Q: What is the target?

A: It is a DUF1871 family protein from an unclassified Paenibacillus, possibly just one domain of it. The site is mainly a loop rich in hydrophobic residues, with parts of a second loop and nearby helices. All structures and binding effects here are computed, and none is measured.

Q: The target sequence is: MNISYDKVEDVINKWDPINLFPLFPPDEYKKEIDFIANFTKKSNDTKEIANYIYVIFTEHFGETVFDKDRDECLTIANSLLE

The starting binder, an antibody Fv, is: VH: EVQLQQSGTVLARPGASVKMSCEASGYTLTSNHMHWLKKRPGQGLEWIGTIFAGDGAASYNQRFKGKAKLTAVTSTSTAYMELSSLTNEDSAVYYCTRNVNNPYPDEIKMYWGQGTTLTVSS VL: DIQMTQTTSSLSASLGDRVTISCRASQDVSGYATWYQQKPDGTVKLLIYYTTDLQSGVPSRFSGSGSGTDYSLTISNLEQEDVANYFCQQSESLPATFGGGTKLEIK

Here is the predicted structure of the unmutated complex.
Amino acid sequence: MNISYDKVEDVINKWDPINLFPLFPPDEYKKEIDFIANFTKKSNDTKEIANYIYVIFTEHFGETVFDKDRDECLTIANSLLE
Amino acid sequence: EVQLQQSGTVLARPGASVKMSCEASGYTLTSNHMHWLKKRPGQGLEWIGTIFAGDGAASYNQRFKGKAKLTAVTSTSTAYMELSSLTNEDSAVYYCTRNVNNPYPDEIKMYWGQGTTLTVSS
Amino acid sequence: DIQMTQTTSSLSASLGDRVTISCRASQDVSGYATWYQQKPDGTVKLLIYYTTDLQSGVPSRFSGSGSGTDYSLTISNLEQEDVANYFCQQSESLPATFGGGTKLEIK
């Protein structure tokens, strides 16, 4: 099953790991959603997707703002594959 | 269990500066944002800005740039807002708020401080 | 900035009634509307986000609807605890902006 862009957008925005909503616009995660959606075209391995989520958010927001661990990212990756 | 305790009522003169506080408990301030809102009587709320406590960066409503300065002290889990060059238009109740999003169950919990009343009068 | 307008500033209704509170945005906010309840003691709760999504712990008698520029909050089976000020907020674009509120009273 291919993971749609809309699925990635829904899961990431509901996760809201930086706690931006509802005061910030929905496109604050657009770059991260784009990168994750493209990665899931190349891999459907949950552990690879979880690692990619962790890396992307850590790179884009930094470790002091993005403070979620890899286990939480694995939970998010599982949500994408449902 | 998340609680936001704001500092007490302030009376000030025009032209002065004031610094008010919002102390968070029930979580580490470094892991979350703190939002600041203004409420004047008979008016809607205004978003002032958001402090990103982990790195101390802030995002401001353009209307409040130069008026408000947001800071945080992670060791005491306290966010601060300083208002400068006070005028009668700054008389309001000021709130700090934060939200915790939990994707399982799918919920947003938004917590509000009790408000700090500022009165600016000559 | 996007202006949010609640033209009804106060509303009086009876226990058990169904009431609808309206909010209009000055431009399309694409369903990024949030509703809040402010109790008389000043405490505020988030009720509804993304136009229709009910916050956990909020009674199902609260519902939201709308699209484009027109949004509504509906309270069914009105209860005494629903006496509050209700206001909308948009997050389509920064800065977030809020409606002026509609005070609900029980007669």

How do they meet?

A: Numbering runs sequentially along each chain. Both antibody chains surround the target loop from Asp16 to Pro26. Heavy-chain His35, Trp47, Thr50, Ser59 and Met110 gather around target Leu23 and Phe24, heavy-chain Asn101 hydrogen-bonds to target Asp16 and Asn19, and the light chain meets the stretch from Pro22 to Pro26. Each trial is compared with the running best, initially this design.

Q: The first trial swaps heavy-chain Ser31 to Asp, in CDR-H1. Is that beneficial, detrimental or neutral?

A: Neutral, by prediction. Ser31 only grazes target Asp67, and Asp only grazes target Thr64, so the charge finds no partner. Heavy-chain Asn32 gains contact with target Val65, while heavy-chain Pro103 leaves target Trp15. The starting design stays.

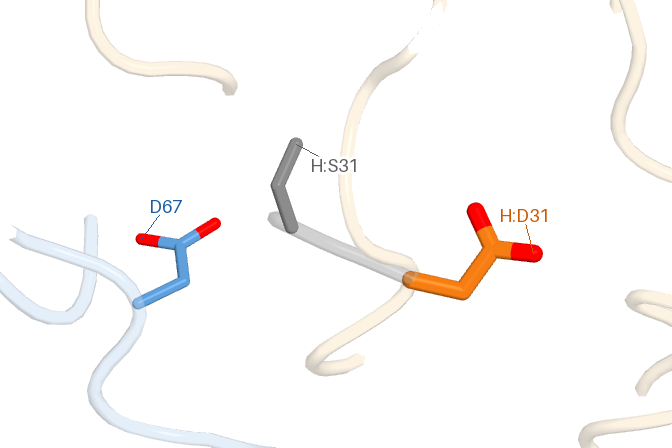
Heavy-chain Ser31 to Asp near target Asp67, with the old side chain gray, the new one orange and target residues blue. The close-ups each come from a single predicted structure, whose polar contacts are dashed; the text counts only contacts that most of the models share.

Q: Does light-chain Leu94 to Arg, in CDR-L3, reduce binding?

A: No, it increases predicted binding. Leu rests against target Phe24 and Pro25. Arg keeps that packing and adds a salt bridge to target Glu28. It probably suits the spot because its long aliphatic stem can stand in for Leu while its charged tip reaches the acid. This becomes the running best.

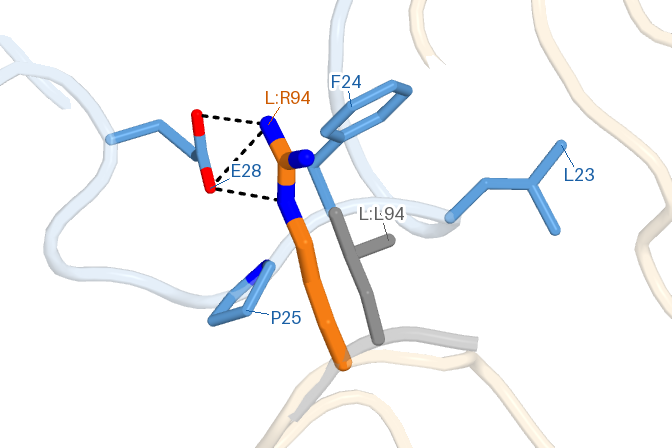
Light-chain Leu94 to Arg, with target Leu23, Phe24, Pro25 and Glu28.

Q: Is light-chain Ser91 to Asp, in the same loop, favourable or unfavourable?

A: Strongly unfavourable in the prediction. Ser hydrogen-bonds to the backbone of target Pro22, whereas the Asp variant cannot be placed reliably on the target. Proline's backbone offers only an acceptor, so a carboxylate there would probably face a carbonyl oxygen in largely nonpolar surroundings. Ser stays.

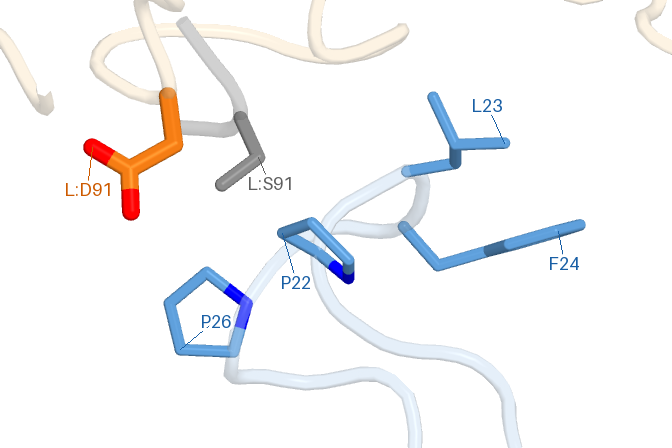
Light-chain Ser91 to Asp, overlaid on the earlier pose, with target Pro22, Leu23, Phe24 and Pro26.

Q: Any binding penalty from heavy-chain Asp55 to Met, in CDR-H2?

A: None is predicted, and no bonus either. Asp lies against target Val65, and Met reaches target Phe61 as well. A nonpolar side chain looks a natural match for these two, but the extra contact brings no clear gain, and the swap is left behind.

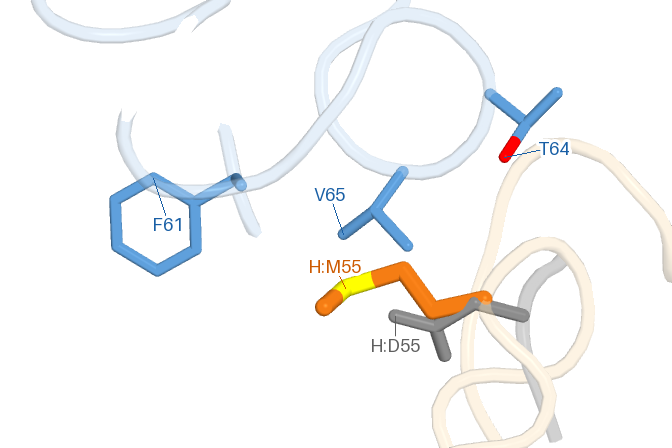
Heavy-chain Asp55 to Met, with target Phe61, Thr64 and Val65.

Q: Does the variant with heavy-chain Tyr104 to Ala, in CDR-H3, lose affinity?

A: Yes, it loses a great deal of predicted affinity. In the running best, Tyr hydrogen-bonds to target Ser79; Ala has no stable contact. Heavy-chain Asn101 also loses its hydrogen bonds to target Asp16 and the Phe21 backbone, gaining one to the Trp15 backbone, and heavy-chain Ser31 loses its bond to target Asp67. Such scattered changes suggest that removing the bulk unsettles how CDR-H3 sits. Tyr is kept.

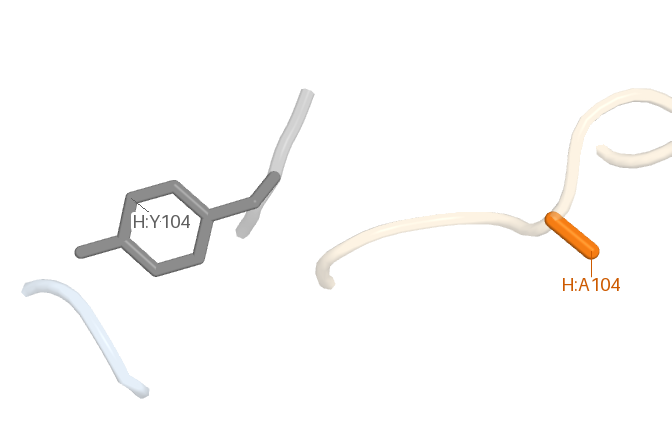
Heavy-chain Tyr104 to Ala, with the old binder overlaid on the new pose and no target residue near enough to draw.

Q: Should I expect light-chain Ser91 to Gly to boost binding?

A: No, expect little change. Gly gives up the hydrogen bond to target Pro22 and only brushes that residue, Phe24, Pro25 and Pro26. The bond therefore seems dispensable, and the trouble with Asp more likely comes from its charge or size. The running best is unchanged.

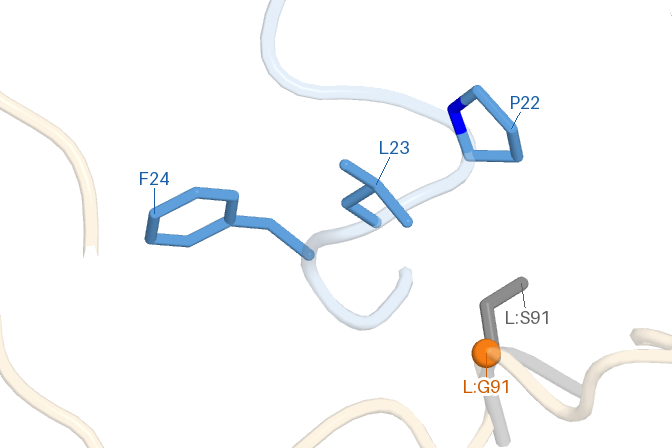
Light-chain Ser91 to Gly, with target Pro22, Leu23 and Phe24.

Q: Which label fits heavy-chain Pro103 to Val, in CDR-H3: beneficial, detrimental or neutral?

A: It is computed to be neutral. Pro sits against target Trp15, while Val meets target Glu72 and Thr75 instead. Heavy-chain Ile108 gains packing on target Phe21, but heavy-chain Asn101 loses its bond to the Phe21 backbone and heavy-chain Tyr104 its bond to target Ser79. The gains and losses apparently cancel, and Pro stays.

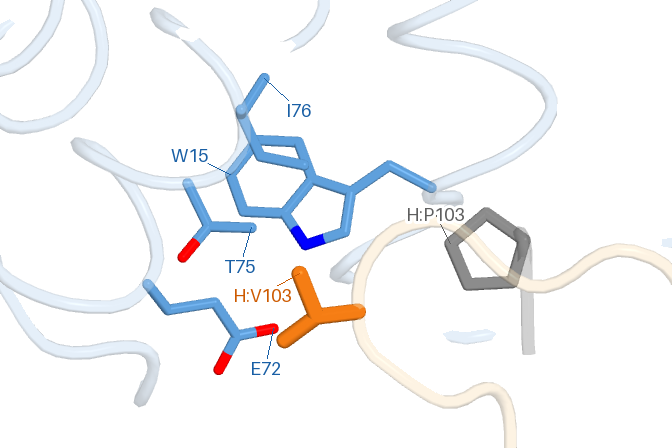
Heavy-chain Pro103 to Val, with the old binder overlaid on the new pose, beside target Trp15, Glu72, Thr75 and Ile76.

Q: Does heavy-chain His35 to Arg, in CDR-H1, reduce binding?

A: Yes, predicted binding falls sharply. His nestles against target Leu23 and Phe24, and with Arg no convincing bound arrangement emerges. A long, charged side chain probably cannot fit beside these hydrophobic residues without crowding them or burying its charge. The swap is dropped.

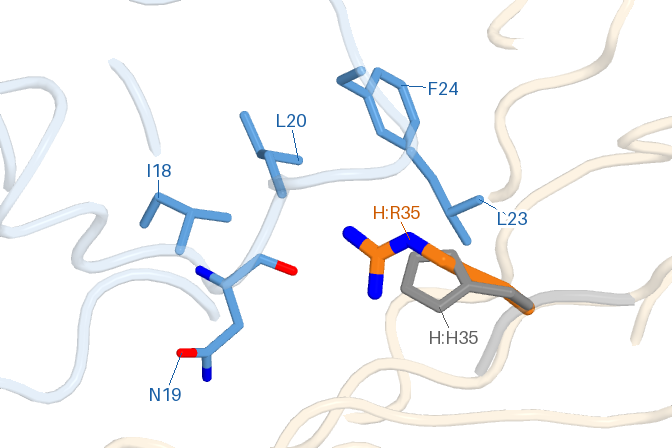
Heavy-chain His35 to Arg, overlaid on the earlier pose, with target Ile18, Asn19, Leu20, Leu23 and Phe24.

Q: Is heavy-chain His33 to Tyr, also in CDR-H1, favourable or unfavourable?

A: It is modelled as very unfavourable. His packs against target Asn19 and hydrogen-bonds to its backbone. With Tyr the antibody sits differently, and the new residue touches target Glu28 and Phe61, bonding to the Glu28 backbone and to Glu32. These contacts replace the original fit, which may have no room for the larger ring. His stays.

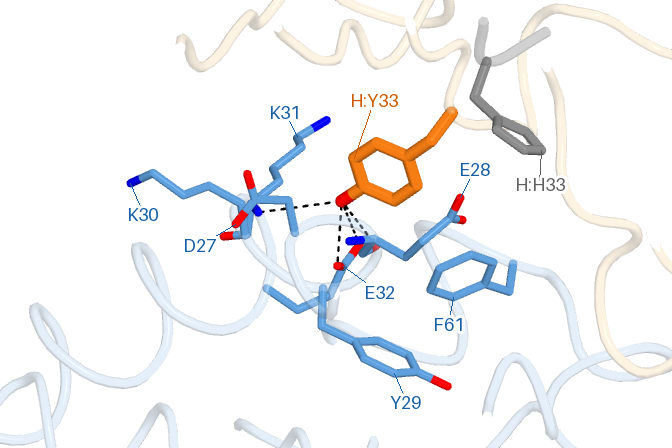
Heavy-chain His33 to Tyr, with the old binder overlaid on the new pose, near target residues including Glu28, Glu32 and Phe61.

Q: Is there a penalty for heavy-chain Asp55 to Ser?

A: Neither a penalty nor a bonus is predicted. The packing of Asp on target Val65 gives way to glancing contact with Thr64 and Val65. Since Asp, Met and Ser fare alike, this side chain seems to contribute little. The running best stands.

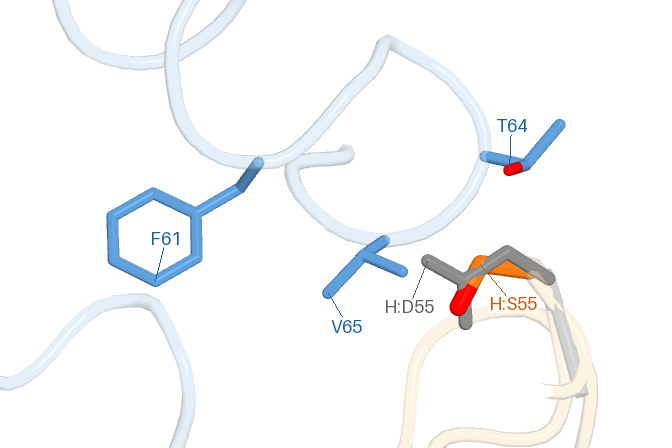
Heavy-chain Asp55 to Ser, with target Phe61, Thr64 and Val65.

Q: Does heavy-chain Tyr104 to Ile cost affinity?

A: No, predicted affinity is preserved. Ile loses the hydrogen bond to target Ser79 and, like Ala, makes no lasting target contact. Losing that bond therefore cannot by itself explain the Ala result. A bulky side chain may support the loop's shape, though direct contacts don't settle this. With no gain, Tyr remains.

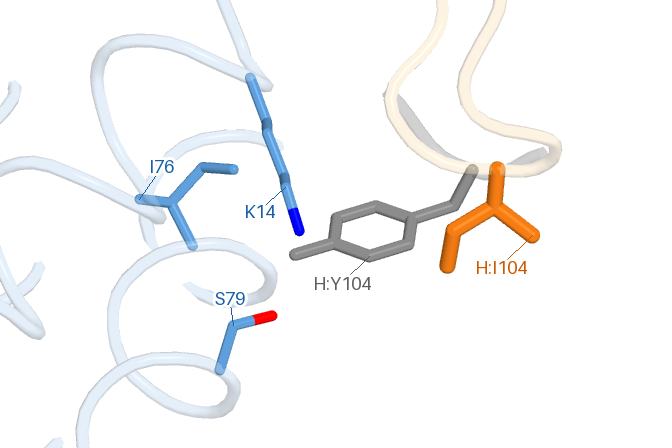
Heavy-chain Tyr104 to Ile, with target Lys14, Ile76 and Ser79.

Q: Should I expect a boost from heavy-chain Asn99 to Ile, in CDR-H3?

A: Yes, a boost is predicted. Asn hydrogen-bonds to the backbone of target Asn19 and Phe21; Ile instead packs against Phe21 and Leu23. Heavy-chain His33 also gains contact with target Ile18, and light-chain Tyr49 with target Pro22. Burying hydrophobic surface here seems worth more than the lost bonds, which partly just replace bonds to water. Ile99 joins light-chain Arg94 in the running best.

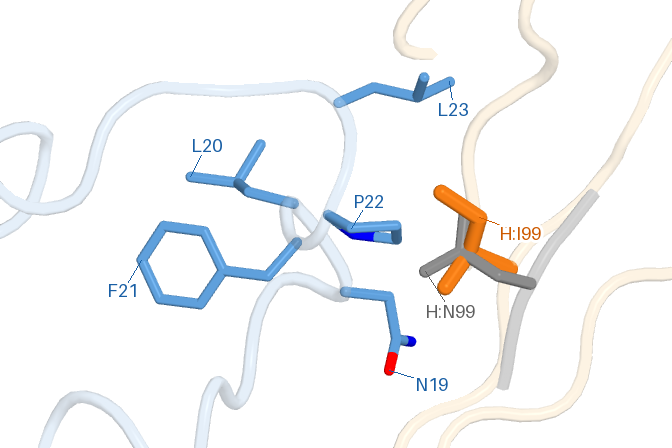
Heavy-chain Asn99 to Ile, with target Asn19, Leu20, Phe21, Pro22 and Leu23.

Q: Is light-chain Gln89 to Val, in CDR-L3, beneficial, detrimental or neutral?

A: Heavily detrimental, by prediction. Gln hydrogen-bonds to the backbone of target Pro22, and the Val variant finds no dependable placement. Val is shorter and has no side-chain donor, so it may leave a gap and an unpartnered carbonyl. Gln is kept.

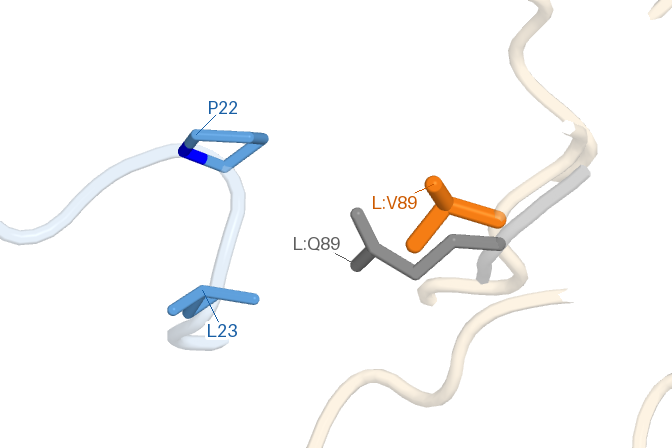
Light-chain Gln89 to Val, overlaid on the earlier pose, with target Pro22 and Leu23.

Q: Does light-chain Ser93 to Tyr, in the same loop, reduce binding?

A: No, modelled binding holds. Ser only skims target Pro25, and Tyr does the same. Aromatic rings often stack well on proline, but this one makes no such contact and is not carried forward.

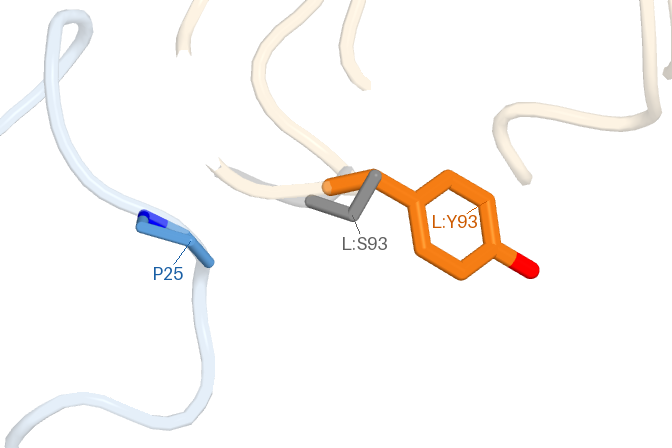
Light-chain Ser93 to Tyr, with target Pro25.

Q: Would you call light-chain Tyr32 to Ile, in CDR-L1, favourable or unfavourable?

A: Unfavourable in the prediction. Both side chains rest on target Pro26, so the contacts alone don't explain the decline. A flat aromatic face may cover the proline ring better than a branched side chain does. Tyr stays.

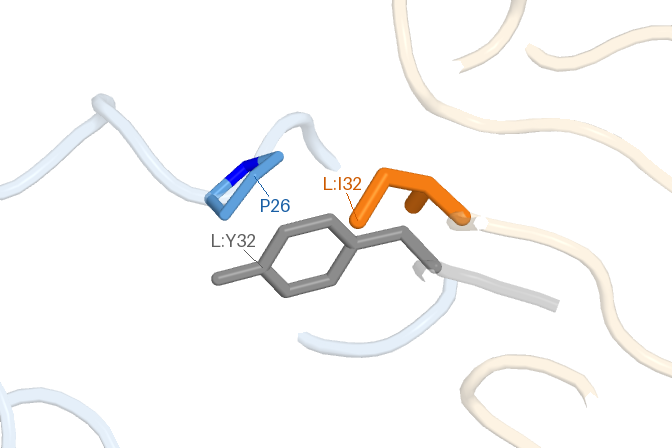
Light-chain Tyr32 to Ile, with target Pro26.

Q: Does light-chain Ser93 to Val carry a penalty?

A: None is expected, nor any bonus. Val, like Ser and Tyr, makes only marginal contact with target Pro25, which suggests that this side chain lies largely outside the interface. The running best is unchanged.

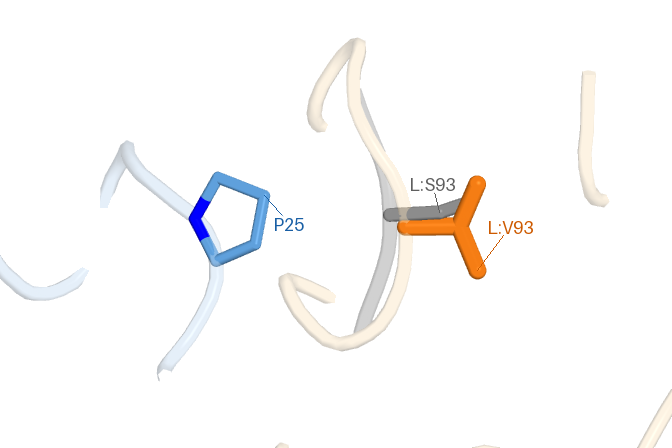
Light-chain Ser93 to Val, with target Pro25.

Q: Does the variant with heavy-chain Gly54 to His, in CDR-H2, lose affinity?

A: No, it gains predicted affinity. Gly hydrogen-bonds to target Thr64 through its own backbone, whereas His packs against that residue. Heavy-chain Ala53 now meets Thr64 too, heavy-chain Phe52 reaches target Val65, and heavy-chain His35 bonds to the target Asn19 backbone. Meanwhile heavy-chain His33 loses its packing and hydrogen bond with target Ile18, and heavy-chain Asp55 leaves Val65. The gain plausibly comes from CDR-H2 covering the second target loop more closely. This becomes the running best.

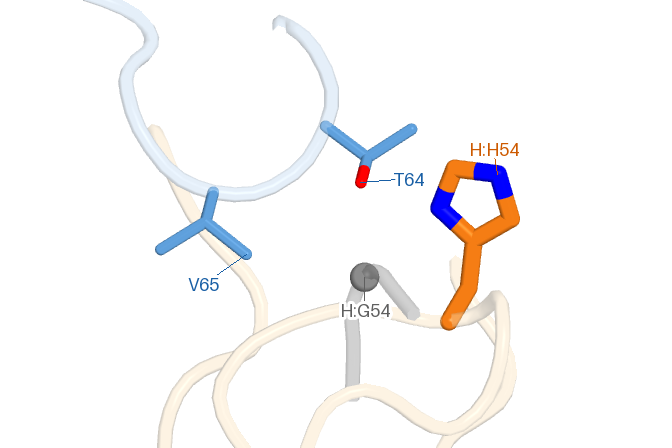
Heavy-chain Gly54 to His, with target Thr64 and Val65.

Q: Which design is best overall?

A: The one combining light-chain Leu94 to Arg, heavy-chain Asn99 to Ile and heavy-chain Gly54 to His. It is predicted to bind far better than the start, with a confidently modelled interface. Its sequence is: VH: EVQLQQSGTVLARPGASVKMSCEASGYTLTSNHMHWLKKRPGQGLEWIGTIFAHDGAASYNQRFKGKAKLTAVTSTSTAYMELSSLTNEDSAVYYCTRIVNNPYPDEIKMYWGQGTTLTVSS VL: DIQMTQTTSSLSASLGDRVTISCRASQDVSGYATWYQQKPDGTVKLLIYYTTDLQSGVPSRFSGSGSGTDYSLTISNLEQEDVANYFCQQSESRPATFGGGTKLEIK

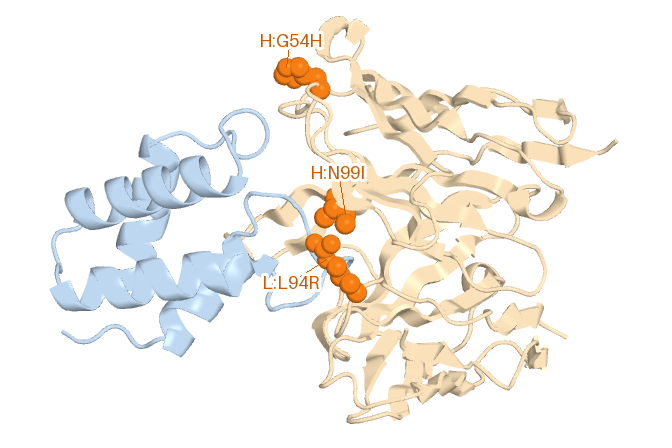
The whole final complex, with the target pale blue, the binder pale orange and side chains that differ from the start as orange spheres.

Q: What does this target want from a binder?

A: The predictions favor a close fit around the target stretch from Asn19 to Pro26. That means a hydrophobic Ile at heavy-chain 99 against Phe21 and Leu23, His at heavy-chain 33 and 35, and a hydrogen-bonding Gln at light-chain 89 for the Pro22 backbone. They also favor aromatic Tyr at light-chain 32 over Pro26 and a small, uncharged residue at light-chain 91. Heavy-chain Trp47, Thr50 and Ser59 cradle target Phe24 and heavy-chain Asn101 bonds to target Asp16, though no swap tests them.

Farther out, the predictions favor Arg at light-chain 94 to pair with target Glu28, His at heavy-chain 54 to cover target Thr64, and bulk at heavy-chain 104. Heavy-chain 31, 55 and 103 and light-chain 93 tolerate the swaps tried. What they disfavor is new charge beside the hydrophobic loop, as at heavy-chain 35 and light-chain 91, a larger ring at heavy-chain 33, Ile at light-chain 32, and trimming light-chain 89 to Val or heavy-chain 104 to Ala.